# Fitting a helix against the loops of an SgcJ/EcaC protein

How do you cover a greasy surface that has charges along its edges? That is the problem posed by this site on an SgcJ/EcaC family oxidoreductase from Mesorhizobium. Aromatic rings, methionines and prolines, many of them on loops, lie beside polar side chains that need either water or a partner.

Target sequence: MSPDSDAGQATQQIVDAFVAAWNTHDAEAFAAIFADDADFTNVFGMKARGRASIEQFHRPIFETMFKDSHLEVMDTQVRPIRPDVIALDMHWSMLRARDPVGNEWPKRHGLISVVVAREQDAWTVVVMHNMDLPEDGMAEAQCELHRPSGATILQRRQSTVSVAERASRWR

Starting minibinder, 65 residues: SILEELKEEAKHPGSLRSVLKAYFMAFVGKDELFENGELTEEVEKELEEIFELVKERFKELKKQQ

Backbone model:
């Protein structure tokens, strides 16, 4: 075991490999960061089990809706659980995804929760769960629920912005 | 089956989330059907209809205001 290997270095290498694989739009490289029996869940709850299925899952979307996308990881949170198990959160943003009619999506944000484990001196992703972050309107609606004391809560349900304006901001 | 899942998702009301899920599922589903040797001319036509439905619903949601 090299004295330069540790949990912090392992997680940084995983983050770097994830970002590089996404930004080269390479499904094989993306799947290679996962354990052979890893679990992946996307923002819609669709699941891929195993490295081969994870590659299959991502290949068509890297060739279509994400073929020009650029992902950045803006922040990470690392929590050692055991000497060979680490929980990692990555806050990501993404530009240049394509919508169903071929136009560019607005910038997206999300959170990926990851479990990384060491097996036979290699650190791999064993679990990855992705989620979209809420749009700005959700934060504003939450503030309105807490702002008026005393029972105006039942009055709030009107839409505030057109669907087209919401779609252009966060989709 | 994958195709049955795609058809069921495409029947959902026209929320933006359900449209995007169906869009995502259609790409993943087509590739899986092809690699499993299940992509026939009939299945391909059915998938193309699903893609067009998703696209039309997306346009409708964008037109709201």
């Amino acid at each position: 075991m090299s004295p330069d290997s540790d949990a912090g270095q392992a997680t940084q290498q995983i983050v770097d490999a994830f970002v590089a694989a996404w930004n080269t739009h390479d499904a094989e490289a993306f799947a290679a960061i996962f354990a052979d029996d890893a679990d992946f869940t996307n923002v819609f709850g669709m699941k891929a089990r195993g490295r081969a299925s994870i590659e299959q899952f991502h290949r068509p979307i890297f060739e279509t809706m994400f073929k020009d996308s650029h992902l950045e990881v803006m922040d990470t949170q690392v929590r050692p659980i055991r000497p060979d198990v680490i929980a990692l959160d990555m806050h990501w943003s993404m530009l240049r995804a394509r919508d169903p009619v071929g136009n560019e999506w607005p910038k997206r944000h999300g959170l990926i929760s990851v479990v990384v484990a060491r097996e036979q001196d290699a650190w791999t992703v064993v679990v990855m769960h992705n989620m979209d972050l809420p749009e700005d309107g959700m934060a504003e609606a939450q503030c309105e629920l807490h702002r008026p004391s005393g029972a105006t809560i039942l009055q709030r349900r009107q839409s505030t912005v057109s669907v087209a304006e919401r779609a252009s901001r966060w989709r | 089956s994958i195709l049955e899942e795609l058809k069921e998702e495409a029947k959902h009301p026209g929320s933006l989330r359900s449209v995007l899920k169906a869009y995502f599922m259609a790409f993943v589903g087509k590739d899986e059907l092809f690699e499993n040797g299940e992509l026939t001319e009939e299945v391909e036509k059915e998938l193309e209809e699903i893609f067009e439905l998703v696209k039309e619903r997306f346009k409708e949601l964008k037109k709201q205001q």

Every structure here is a computer model, and every effect on binding is calculated from those models, not measured. Each variant is built on and compared with the reference, meaning the best design so far. Mutations are always in the binder.

## Helix 2 and helix 3

The first variant combines K to I at position 21, K to L at position 62 and Q to K at position 64. K21, on helix 2, rests against the target's F44, while the other two, on helix 3, have no lasting contact. The calculation strongly disfavors the set. It yields no reliable placement of the binder, and the blame cannot be assigned to one mutation.

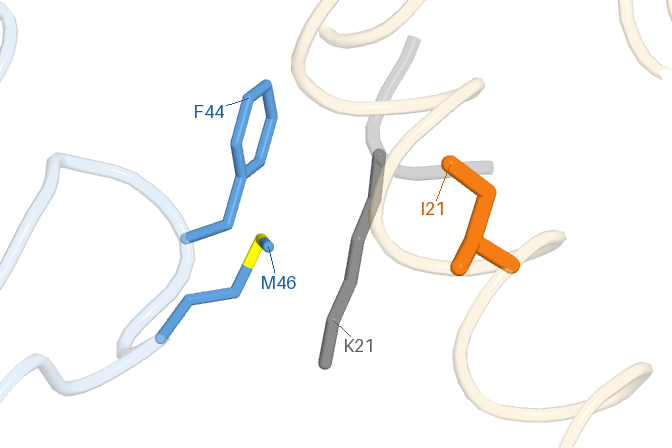
K to I at position 21 on the reference pose, with the old side chain gray, the new one orange and target residues F44 and M46 blue. Dashes in these pictures mark polar contacts in a single prediction; the text goes by what most predictions agree on, which may be fewer bonds.

E to K at position 49 reverses a charge on helix 3 that has no regular target partner. This variant is predicted to bind much more weakly. No dependable pose emerges, and the contacts do not explain why.

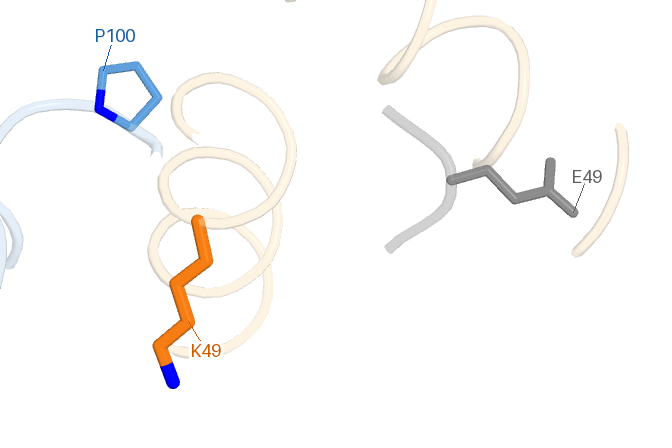
E to K at position 49 on the reference pose, with target P100.

F to K at position 58 replaces a helix 3 ring lying against the target's D99, P100, V101 and W105. Predicted binding falls sharply, and the binder's placement becomes uncertain. A flexible, charged lysine is probably a poor cover for this largely nonpolar loop surface.

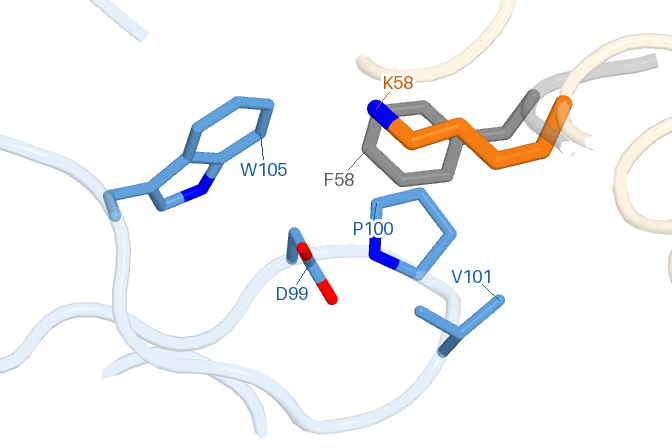
F to K at position 58 on the reference pose, with target D99, P100, V101 and W105.

## Around the target's F44 and M46

Next come K to L at position 21, F to I at position 24 and Q to K at position 64. K21 touches the target's F44, F24 nestles among its F44, M46, F57, I61, M65 and F66, and Q64 has no fixed partner. The combination is heavily disfavored, with no trustworthy pose. Losing the ring is a plausible cause, but the mutations are not separated here.

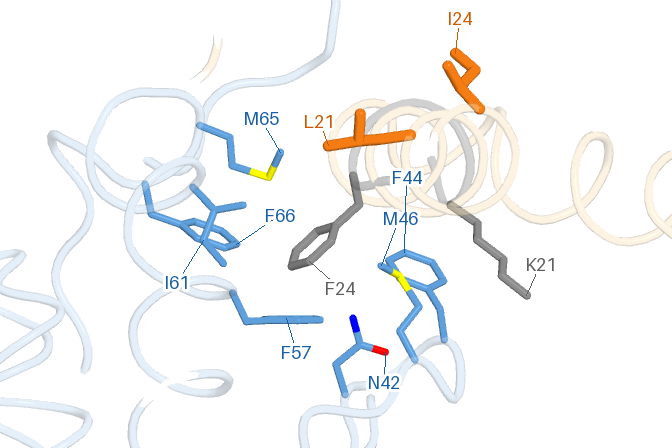
F to I at position 24 and K to L at position 21 on the reference pose, with target residues including F44, M46 and F57.

F to L at position 24, alone, changes only the ring in that hydrophobic cluster. Much weaker binding is predicted, and the model cannot place the binder with confidence. Leucine is also greasy, so the difference may lie in shape, at least with these neighbors.

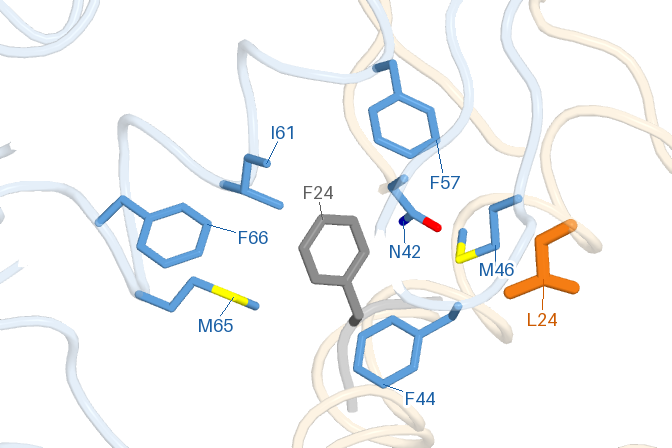
F to L at position 24 on the reference pose, amid target residues including M46, F57, I61 and M65.

## The tip of helix 3

Another variant joins K to W at position 21, K to Y at position 59 and K to V at position 62. K21 meets the target's F44 and K59 its V101, while K62 touches nothing consistently. The calculation comes down hard against it. Without a credible pose, the effects of the three uncharged replacements remain unclear.

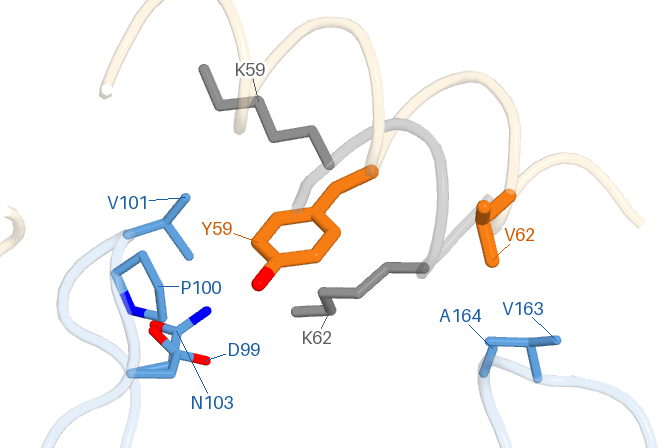
K to Y at position 59 and K to V at position 62 on the reference pose, with target residues including P100, V101 and N103.

Q to R at position 64 puts a positive charge near the binder's end, where glutamine makes no sustained contact. The variant is predicted to bind far more weakly. Its placement is unresolved, and no lost interaction at this position accounts for that.

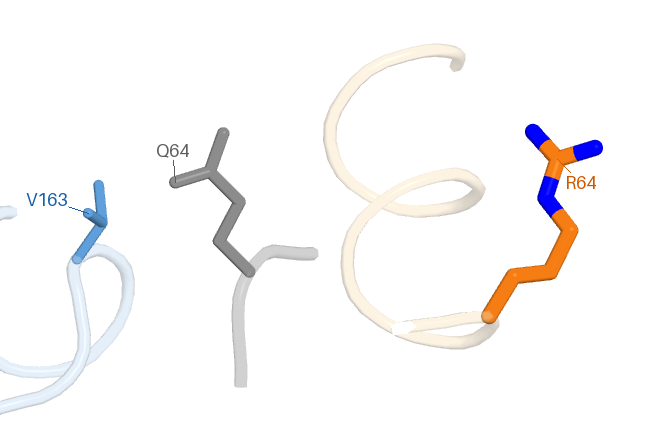
Q to R at position 64 on the reference pose, with target V163.

Q to Y at position 64 swaps the same unengaged glutamine for an aromatic ring. The calculation favors it, and it becomes the reference. Y64 finds no steady partner either. Meanwhile, binder V28 loses the target's M46, and binder E35 loses its hydrogen bond and packing with the target's Q56. These changes leave the gain unexplained.

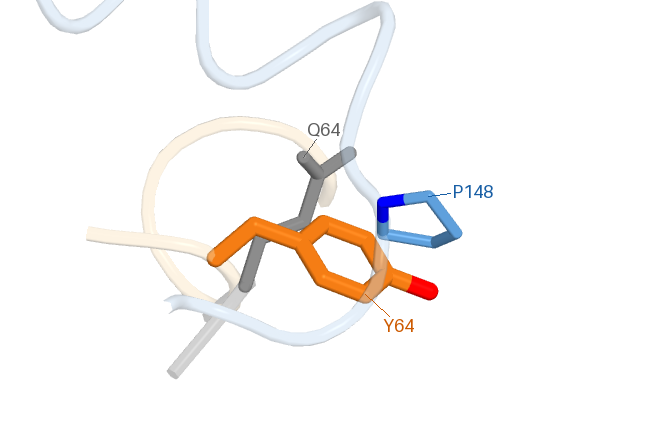
Q to Y at position 64 on the new pose, with target P148.

## The hydrophobic cluster and nearby loops

With Y64 in place, F to A at position 24 removes the ring touching the target's F44, M46, F57, I61 and M65. Predicted binding weakens. The binder shifts, A24 reaches only F44, and binder K21 picks up M46. Alanine probably leaves the cluster underfilled, though size cannot be the whole story, since leucine costs more in the starting design.

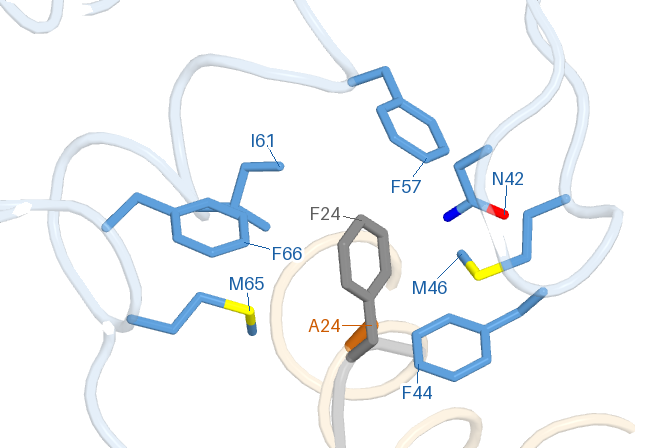
F to A at position 24, with target residues including F44, M46, F57, I61 and M65.

V to R at position 28 alters a helix 2 residue that sits against the target's F57. This is strongly disfavored, and no convincing pose remains. A long, charged side chain may be hard to accommodate where compact valine meets the ring.

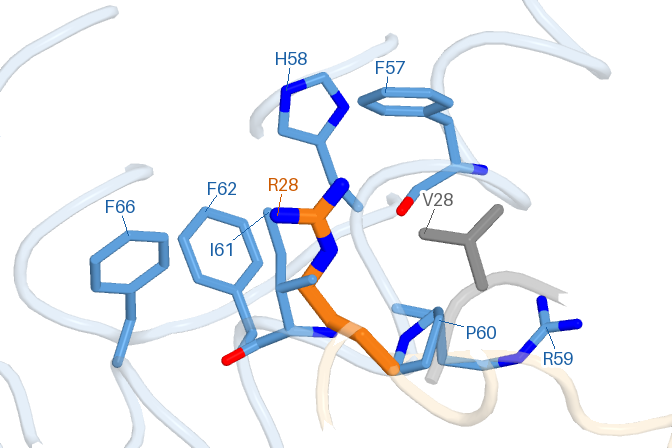
V to R at position 28 on the reference pose, with target residues including F57, P60 and I61.

K to E at position 59 flips the charge of a residue leaning on the target's V101. The prediction hardly changes, so lysine stays. Although the binder moves, E59 still meets V101, suggesting that this contact depends little on charge.

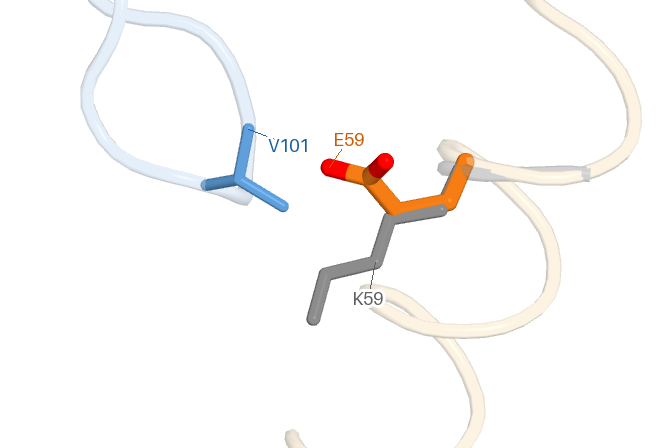
K to E at position 59 on the new pose, with target V101.

F to Q at position 27 replaces a helix 2 ring that contacts the target's T64 and M65. The variant is predicted to bind more tightly and takes over as the reference. In an adjusted pose, Q27 keeps both partners, binder K55 gains the target's V101, and binder Y23 loses the target's D99. Glutamine may suit this partly polar edge, its carbons packing while its amide stays hydrated.

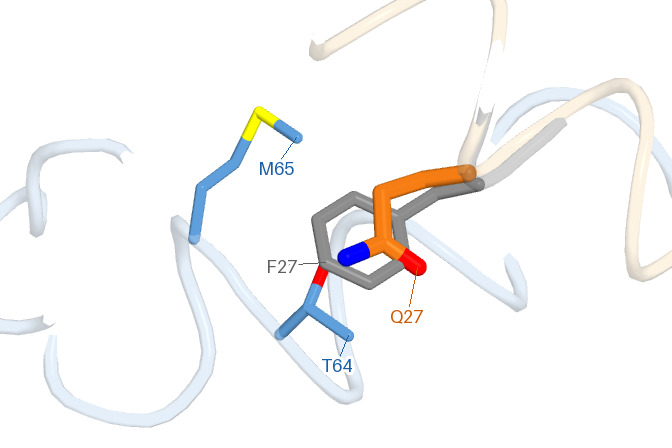
F to Q at position 27 on the new pose, with target T64 and M65.

R to K at position 17 changes a helix 2 arginine that hydrogen-bonds to the backbone of the target's V43 and lies against F44. The calculation has no clear preference, and arginine is retained. K17 holds on to F44 without the hydrogen bond, which apparently adds little in this design.

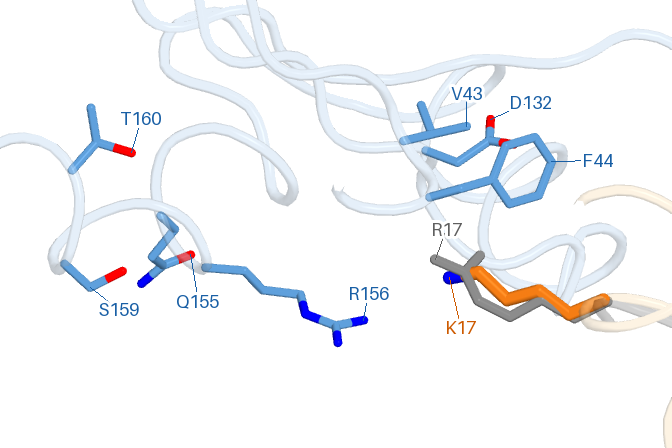
R to K at position 17, with target residues including V43, F44 and D132.

Y to D at position 23 trades a helix 2 ring touching the target's M65 and P100 for a short acid. Predicted binding is about level, leaving the reference as it is. D23 keeps only P100, and on that proline binder V54 gains a contact as K55 loses one. The ring's reach to M65 seems dispensable.

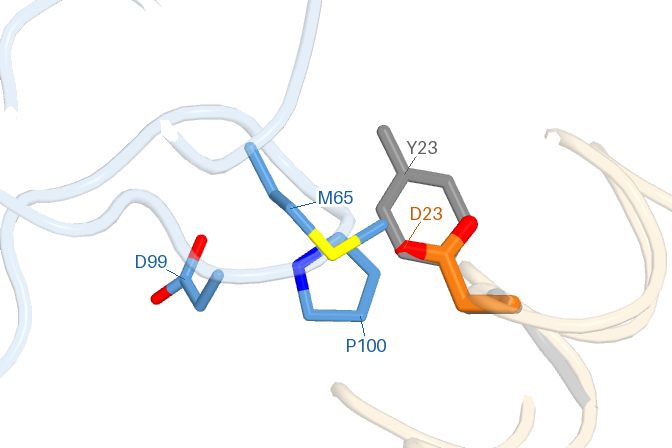
Y to D at position 23, with target M65, D99 and P100.

## Helix 1 and the length of helix 2

E to D at position 8 shortens a helix 1 acid with no persistent target contact. The calculated effect is negligible, and the mutation is not kept. D8 is equally unengaged, which fits a conservative change outside the interface.

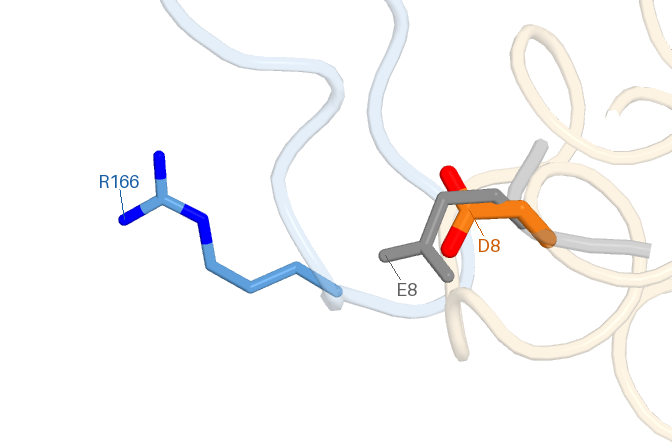
E to D at position 8, with target R166.

E to K at position 5, S to G at position 18 and E to R at position 35 arrive together. E5 on helix 1 and S18 on helix 2 have no stable partners, and E35 on helix 2 only grazes the target's Q56 and R59. The trio is favored and carried forward.

K5 and G18 still make no regular contact, but R35 lies against Q56 and hydrogen-bonds to it. As the binder repositions, its R17 gains a salt bridge to the target's D132, and its D31 loses one to R59. Arginine's reach and hydrogen-bond donors may help, though no variant tests it alone.

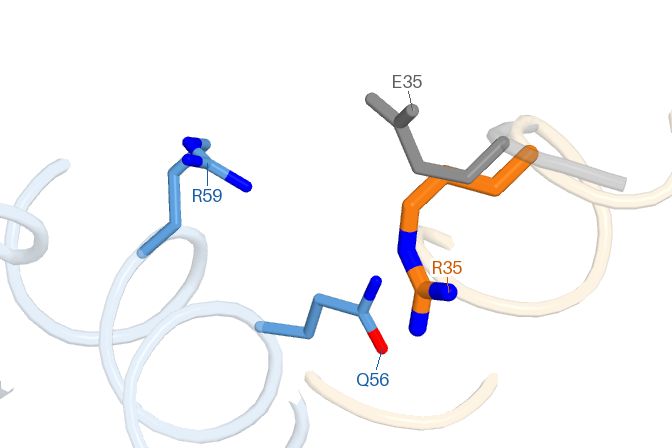
E to R at position 35, with target Q56 and R59.

Along helix 2, a variant combines L to K at position 20, F to L at position 24 and D to Y at position 31. L20 contacts the target's F44, P100, W105 and W170; F24 its F44, M46, F57, I61, M65 and R171; and D31 its P60. Tighter binding is predicted, making this the reference.

The pose moves again. K20 lies along the target's F44 and W105, despite the like charge of R108 nearby. L24 meets M46, I61 and M65, and Y31 spreads across Q56, R59 and P60. Binder V19 gains the target's P100, while binder K59 leaves V101. Tyrosine's broad face may offset leucine's shorter reach, but the credit belongs to the set. Notice that the leucine so strongly disfavored in the starting design is accommodated in this new setting.

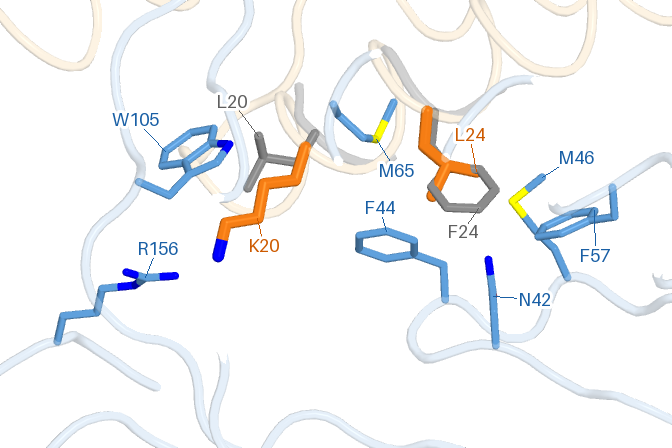
F to L at position 24 and L to K at position 20, with target residues including F44, M46, M65 and W105.

## The whole interface

That variant is the best overall and is predicted to bind far more tightly than the start, with a confidently modelled interface. It carries K5, G18, K20, L24, Q27, Y31, R35 and Y64.

Final sequence: SILEKLKEEAKHPGSLRGVKKAYLMAQVGKYELFRNGELTEEVEKELEEIFELVKERFKELKKYQ

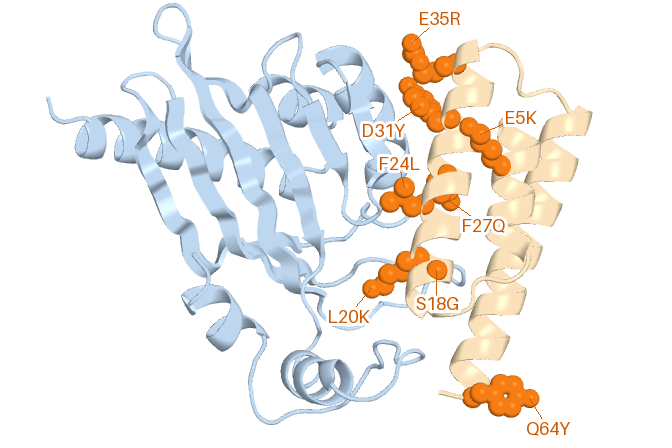
The final complex, with the target pale blue, the binder pale orange and side chains that differ from the start as orange spheres.

What does this target want? The predictions favor a nonpolar center on helix 2: a sizable hydrophobic residue at binder position 24 for the target's M46, I61 and M65, and a compact one at 28 for F57. Whether leucine serves at 24 depends on the rest of the design. On helix 3, they favor keeping the aromatic ring at 58 against the target loop from D99 to W105.

Around that center, the calculation prefers side chains that can pack while carrying a polar end. Glutamine at 27 is supported on its own, whereas lysine at 20, tyrosine at 31 and arginine at 35 are supported only in combinations. Positions 17, 23 and 59 tolerate the single swaps tried.

The predictions argue against alanine at 24 and positive charge at 28 or 58. They also disfavor lysine at 49 and prefer tyrosine to arginine at 64, for reasons the modelled contacts do not reveal.